A tryptophan, the only one in the target sequence, sits in a helix at the site considered here, near a cluster of lysines and arginine side chains. The target was a B-like cyclin from oak (Quercus), possibly just one domain of it, and the binder was a helical 91-residue minibinder. All structures and outcomes below were computed, and none was measured in an assay.

Target sequence: MIYTAIDNFYLTDEHLKNSSSRKDSIDEDTETTLRIYGCDLIQESGILLKLPEAVATGQVLFHRFYCKKSFDRFNVKKFAASCLWLASKLEKSPRKARQVLIVFHRIECRMENLPIEHLEIGSQKYHDLKTDLNRTERHILKEMGFKYHNLKTDIY

Starting binder: DLFEYNQGIKKRLPGMSDAEKSRTFDINMAMAKSLLAELRALQATGDDSEESKAEIEELEDEIIMLIQMNGKLAVGDQAQELEDFVIEVNN

A model of the two together, with the target as the first chain:
């Protein structure tokens, strides 16, 4: 199992202690585990999509979102995918939604030690995941209060 | 809705005869060719807007969905017809 990029230096200990998940009674160990899992998804999928530059940006978006929002209320797998997808657009190396969804599904199966299944574009699962990808991207943009051309500057 | 149409075929597929499969394949191929023509026309406009990019991605997903369904439906020489169409789509 590839370890996480939890060495994300854009977050301070104070931001982590005051996260929305802590206010929802999610303990520190559970939050750390979910952050590792989400960052691993972004890193593994970014490598497979040949987006090394977008991995760091996507992980920053992921950590900042979950400083304001709870893991209990916002599914880590769905938001990890949207973070990388949005990051690819910000880094001017966009990938199609289909490519992101297929890769994340494959990596998720691997990380959960499940049989690797091809995500069929006509499946109900693909349909639901594409709908969720678009919805979660809108959530990230609303929560960050950014326009596309300013988002990278405001993060860094 | 093309998604609902495709789901209907998936539900019927286990009980379909070769004649039914072949007929459904031909219908799907005609739709995919029409969508490809629409895709090529949209690409030819050179419109770089986010709306145009999203429409292009939706057309691509619809064409691929029909290709994958036709892979399950193909009878006899239709398998070659499908392969030839995939080559055309990738041009």

The starting binder could not be placed reliably on the target. Each step was compared with the parent sequence, meaning the best design up to that point.

Step 1 combined the binder substitutions F3M and N6V in helix 1 with K72Q in helix 3, and predicted affinity fell. Neither parent nor variant had a dependable binding mode, so there were no contacts to explain the drop.

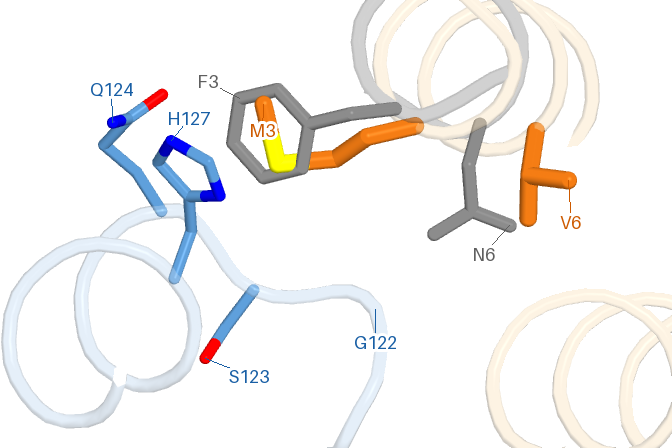
F3M and N6V near target G122, S123, Q124 and H127, with old side chains in gray, new ones in orange and target residues in blue. Here and below, any dashes link polar atoms that lie close in one sampled model; the description keeps to bonds found in a majority of the models.

Step 2 tried F3H and N6S with Q68V in helix 3, a set the calculation disfavored. The binder's placement was still uncertain, leaving the cause unclear.

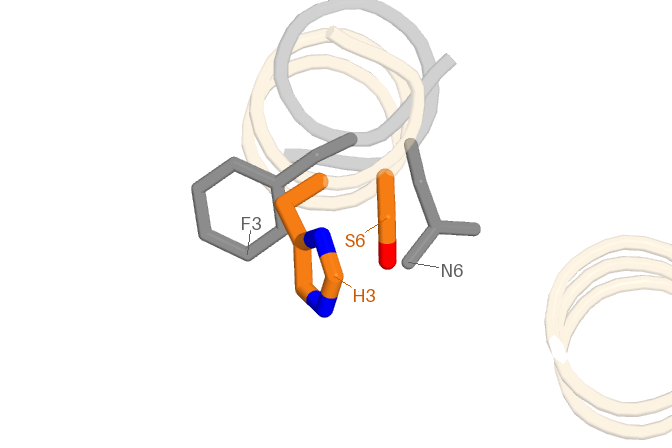
F3H and N6S, with the old binder laid onto the new pose and no target residue close enough to draw.

In step 3, K53F in helix 3 made the modelled interaction stronger. The binder now had a well-defined position, with F53 lying against the target loop P94, R95 and K96. A lysine was probably unwelcome beside those basic residues, whereas a neutral ring can rest on proline and on the hydrocarbon stems of arginine and lysine. K53F was carried forward.

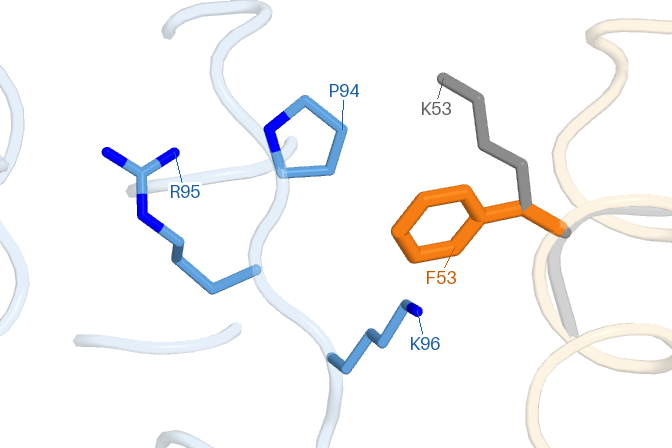
K53F beside target P94, R95 and K96, with the old binder laid onto the new pose.

Step 4 introduced M65W and Q68F, both in helix 3, and predicted affinity fell sharply. In the parent, M65 had rested on target G122, while Q68 grazed E120, I121 and G122. The variant had no reliable placement. Two bulky rings may have been too much for a close approach to this loop, though neither was tested alone.

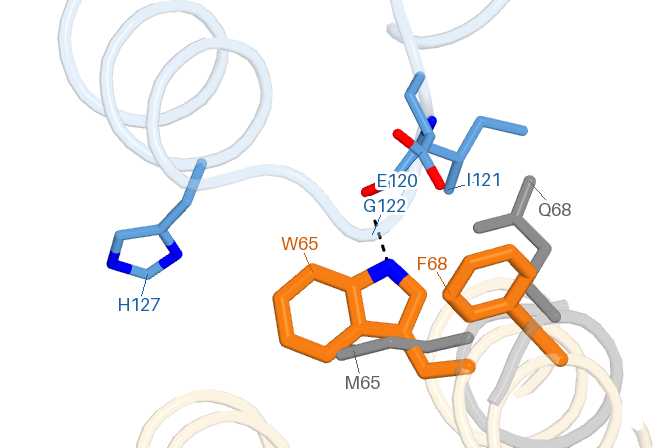
M65W and Q68F with target E120, I121, G122 and H127.

The calculation strongly disfavored step 5, made up of Q7R, E50R and E51L. Binder E50 had formed a salt bridge with target K89, Q7 had only brushed G122 and Q124, and E51 had no consistent contact. With the variant's position now uncertain, the charge reversal facing K89 was the likeliest suspect of the three.

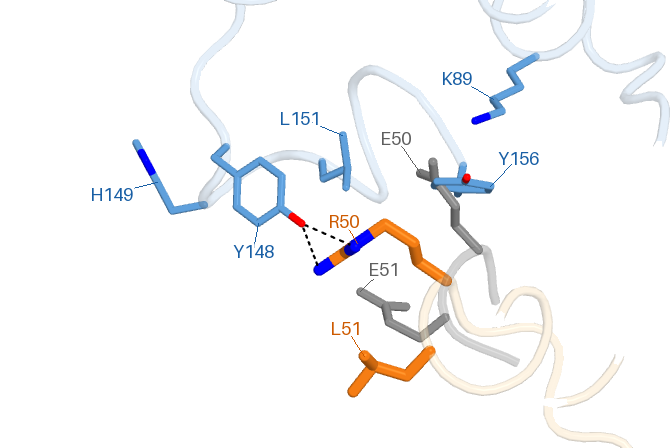
E50R and E51L with target K89, Y148, H149, L151 and Y156.

With E57R, D61N and K72R in step 6, the modelled interaction became much weaker. Binder E57 had lain against target K96 and A97 and hydrogen-bonded to the backbone of A97 and R98. D61 had salt-bridged to R98 and K130, touched I121 and hydrogen-bonded to Y126, while K72 had paired with E120. The defined binding mode disappeared, plausibly because two acids facing a basic surface had been removed and a positive charge added there.

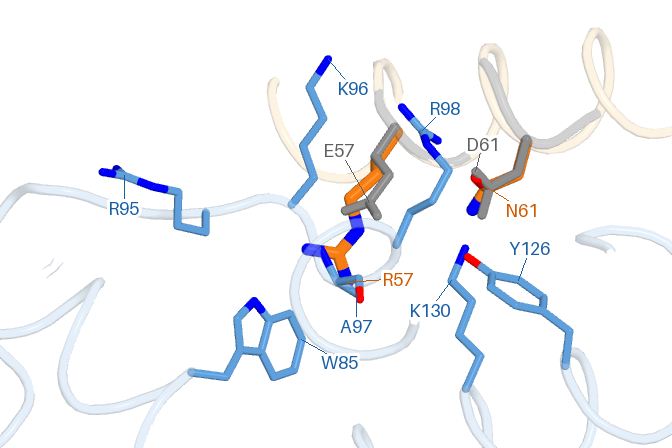
D61N and E57R, laid onto the earlier design's pose, with target W85, R95, K96, A97, R98, Y126 and K130.

Step 7 paired F3H with E58W, and predicted affinity dropped. Binder F3 had packed against target Q124 and H127, and E58 had made a salt bridge with K130. The variant could not be placed with confidence. A more polar ring at position 3, the missing acid at 58, or both could have been responsible.

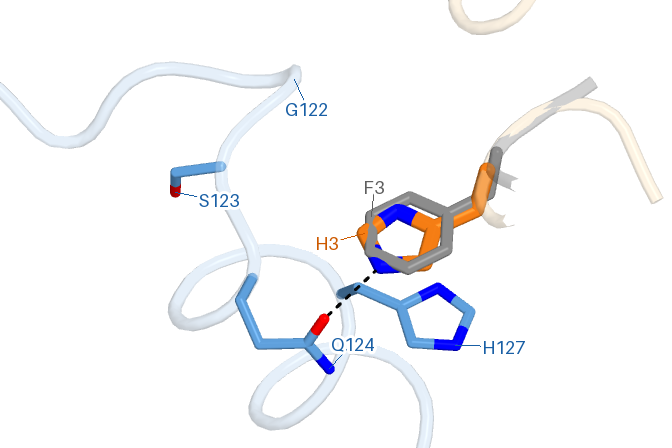
F3H near target G122, S123, Q124 and H127.

E60D and K72R, in step 8, were heavily disfavored by the calculation. Binder E60 had bridged to target K96 and R98, and K72 to E120, but the variant had no dependable position. Both substitutions preserved charge, which suggests that reach or shape mattered: aspartate is a methylene shorter than glutamate, and arginine ends in a broader group than lysine. Their effects were not separated.

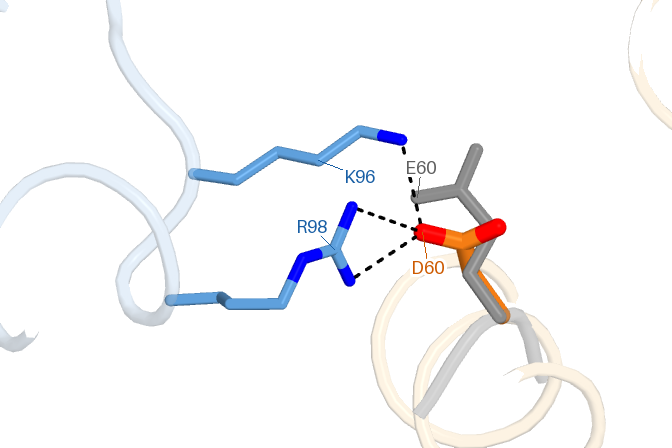
E60D with target K96 and R98.

Step 9 brought N6S and E50R together, and predicted affinity fell steeply. Binder N6 had made only glancing contact with target G122, whereas E50 had been paired with K89. As in step 5, an arginine at 50 came with the loss of a defined binding mode, which adds to the case for charge repulsion without isolating it.

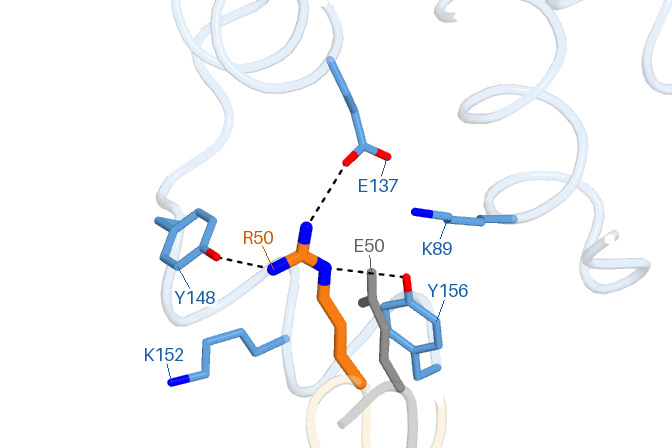
E50R with target K89, E137, Y148, K152 and Y156.

Predicted affinity rose in step 10 with A54Y in helix 3. The alanine had made no lasting contact. The tyrosine packed against target W85 and K89 and hydrogen-bonded to both W85 and the backbone of R95. Binder E50 also gained packing on K89, as did E57 on R98. Tyrosine seems to have suited this spot because its ring filled unused space while it also offered hydrogen bonding. A54Y joined the parent sequence.

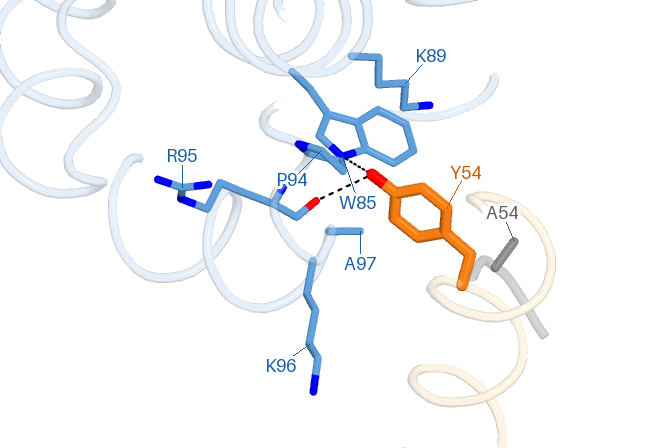
A54Y with target W85, K89, P94, R95, K96 and A97.

Step 11, F3L with E57A, left the modelled interaction far weaker. Binder F3 had covered target S123, Q124 and H127, but leucine reached only H127. Alanine at 57 still touched K96 but gave up the packing and backbone hydrogen bonds at A97 and R98. D61 also lost contact with I121, although I64 picked up R98. Both smaller side chains engaged less of the target, so either may have contributed.

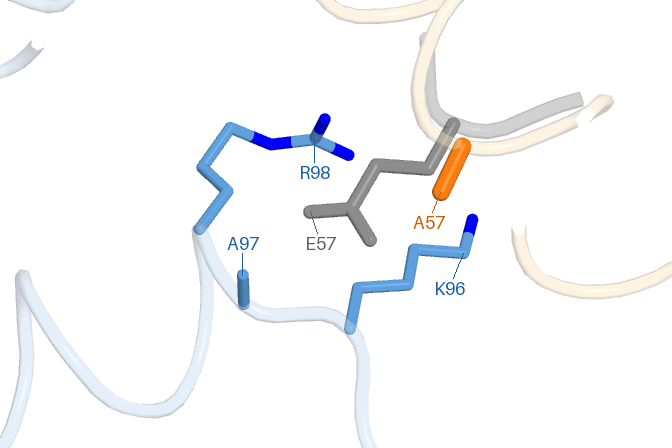
E57A with target K96, A97 and R98.

In step 12, I87A in helix 4 left predicted affinity essentially unchanged. Neither side chain made steady contact with the target, and the parent sequence was kept.

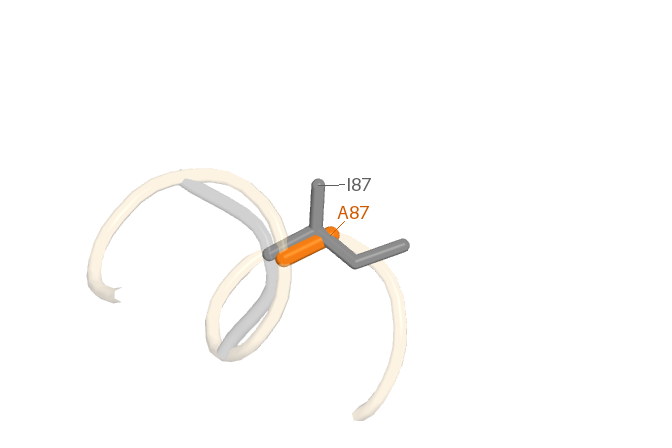
I87A, with no target residue close enough to draw.

Step 13 tested F53R, and the modelled interaction weakened. The ring's packing on target P94, R95 and K96 gave way to a positive charge close to K89. Neighboring binder Y54 lost its hydrogen bonds and its contact with K89. New contacts from E50 to K89, D61 to Y126 and I64 to R98 apparently did not compensate. Both lysine and arginine had now fared worse than phenylalanine here, consistent with a basic patch that prefers a neutral ring.

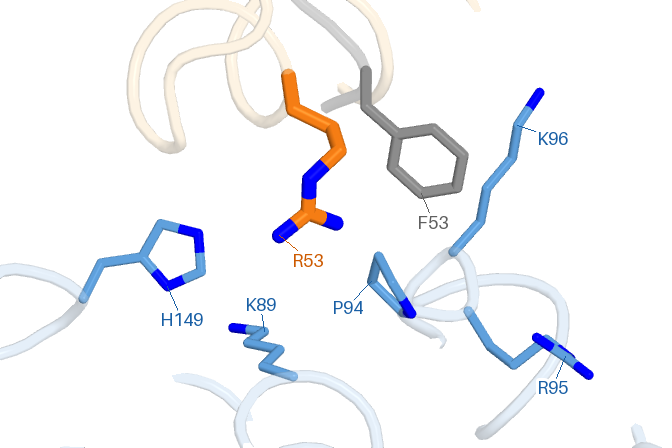
F53R with target K89, P94, R95, K96 and H149.

E57D, alone in step 14, was disfavored by the calculation. The aspartate kept the contact with target K96 and the hydrogen bond to the A97 backbone, and it formed a salt bridge with R98. However, it no longer packed on A97 or R98, or bonded to the R98 backbone. Elsewhere, binder D61 gained contacts with Y126 and I64 with R98, while E50 stopped packing on K89. The longer glutamate's fit against the backbone seems to have been worth more than the new ion pair.

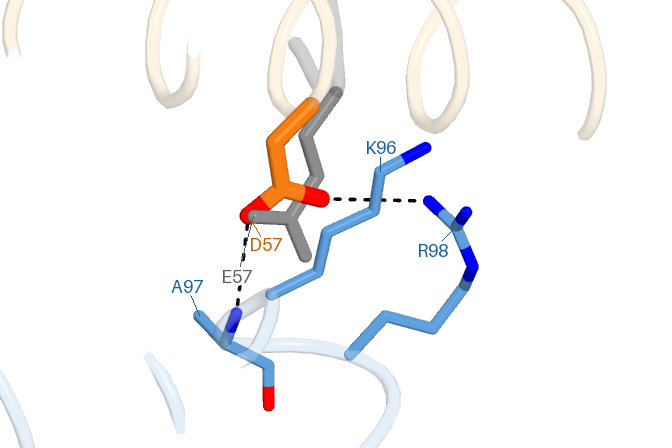
E57D with target K96, A97 and R98.

Step 15 combined G15S, E57D and Q68E, and predicted affinity rose. Binder position 15, in helix 1, had no steady target contact either way, and D57 behaved as in step 14. Q68 had only skimmed target E120 and G122, but E68 packed on E120 and I121 and hydrogen-bonded to the backbone of I121 and G122, despite the like charge of E120. The shifts at D61, I64 and E50 recurred, and F3 lost S123.

Since E57D alone had been unfavorable, the gain probably came from the other substitutions. Q68E was the better candidate, because a carboxylate is a good acceptor for backbone NH groups, but it was not separated from G15S. All three were carried forward.

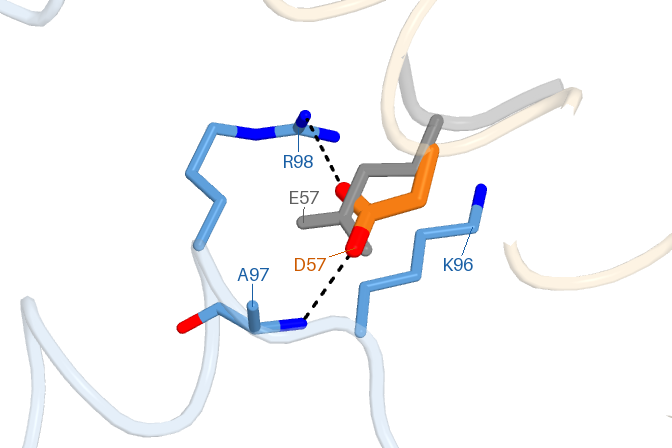
E57D with target K96, A97 and R98.

F3S, E60K and I64D in step 16 produced a large fall in predicted affinity. In the parent, binder F3 had packed on target Q124 and H127, E60 had bridged to K96 and R98, and I64 had rested on R98 and I121. The variant had no reliable position. Removing a ring, reversing a charge and putting an acid on a hydrophobic contact were all plausible causes.

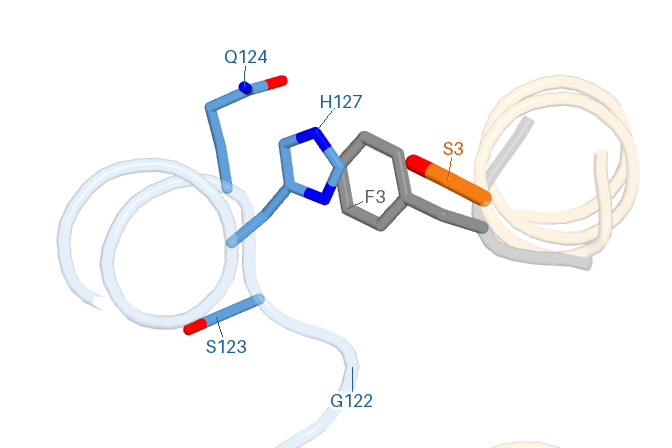
F3S, laid onto the earlier design's pose, with target G122, S123, Q124 and H127.

The calculation was indifferent to R23A in step 17. This helix 2 position had no consistent target contact before or after, and the substitution was not kept.

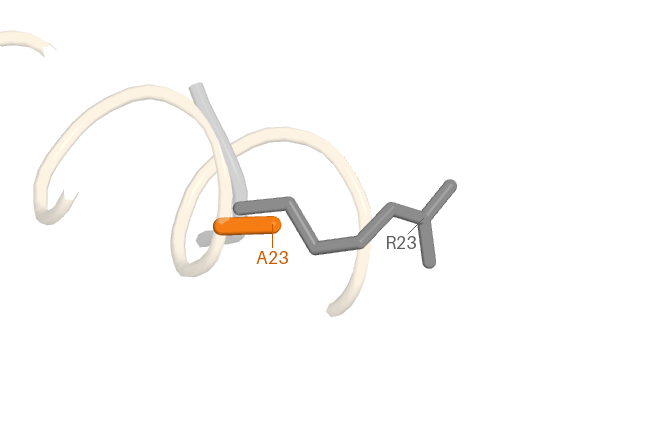
R23A, with no target residue near enough to be shown.

Step 18 paired S52T with D57E and was favored by the calculation. Binder position 52 made no steady contact with either side chain. E57 gave up the salt bridge with target R98 but regained packing on A97 and the hydrogen bond to the R98 backbone, while D61 lost its contacts with Y126. The result agreed with the preference for glutamate in step 14, although S52T may also have contributed. Both were kept.

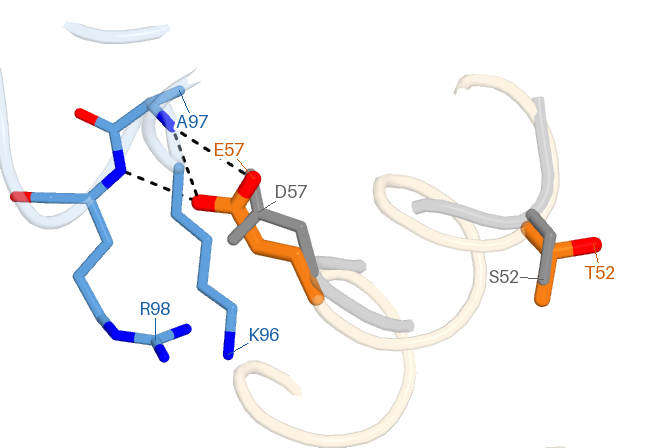
D57E and S52T with target K96, A97 and R98.

That design was the best overall, with a confidently modelled interface and far higher predicted affinity than the start. It differed from the starting binder by G15S, S52T, K53F, A54Y and Q68E.

Final binder: DLFEYNQGIKKRLPSMSDAEKSRTFDINMAMAKSLLAELRALQATGDDSEETFYEIEELEDEIIMLIEMNGKLAVGDQAQELEDFVIEVNN

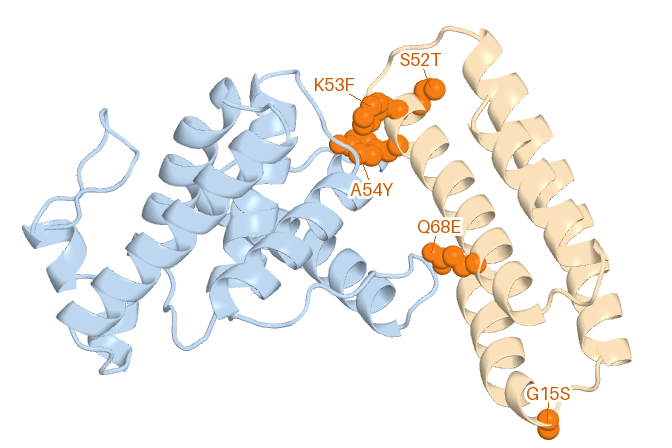
The whole final complex, with the target in pale blue, the binder in pale orange and side chains that differ from the start as orange spheres.

For this target, the predictions favor a binder whose helix 3 carries nearly the whole interface, combining aromatic and acidic side chains. The clearest evidence, from single substitutions, supports phenylalanine at binder position 53 against the target's P94 to K96 loop, tyrosine at 54 against W85 and K89, and glutamate rather than aspartate at 57, reaching the backbone of A97 and R98.

Support for the other positions came from combined substitutions and is less certain. The models favor acids facing the target's basic residues: E50 at K89, E58 at K130, E60 at K96 and R98, and D61 at R98 and K130. Along the target's E120 to G122 loop, they favor hydrophobic I64 and M65, E68 for backbone hydrogen bonds, and K72 opposite E120. From helix 1, F3 adds a ring against Q124 and H127.

The calculations argue against positive charge at binder positions 50, 53, 57 and 60, shorter side chains at 57 and 60, and bulky rings placed together at 65 and 68. Every variant that replaced F3 or K72 also did worse, though always alongside other substitutions. Alanine at 23 or 87, where there was no steady target contact, made no appreciable difference to predicted affinity.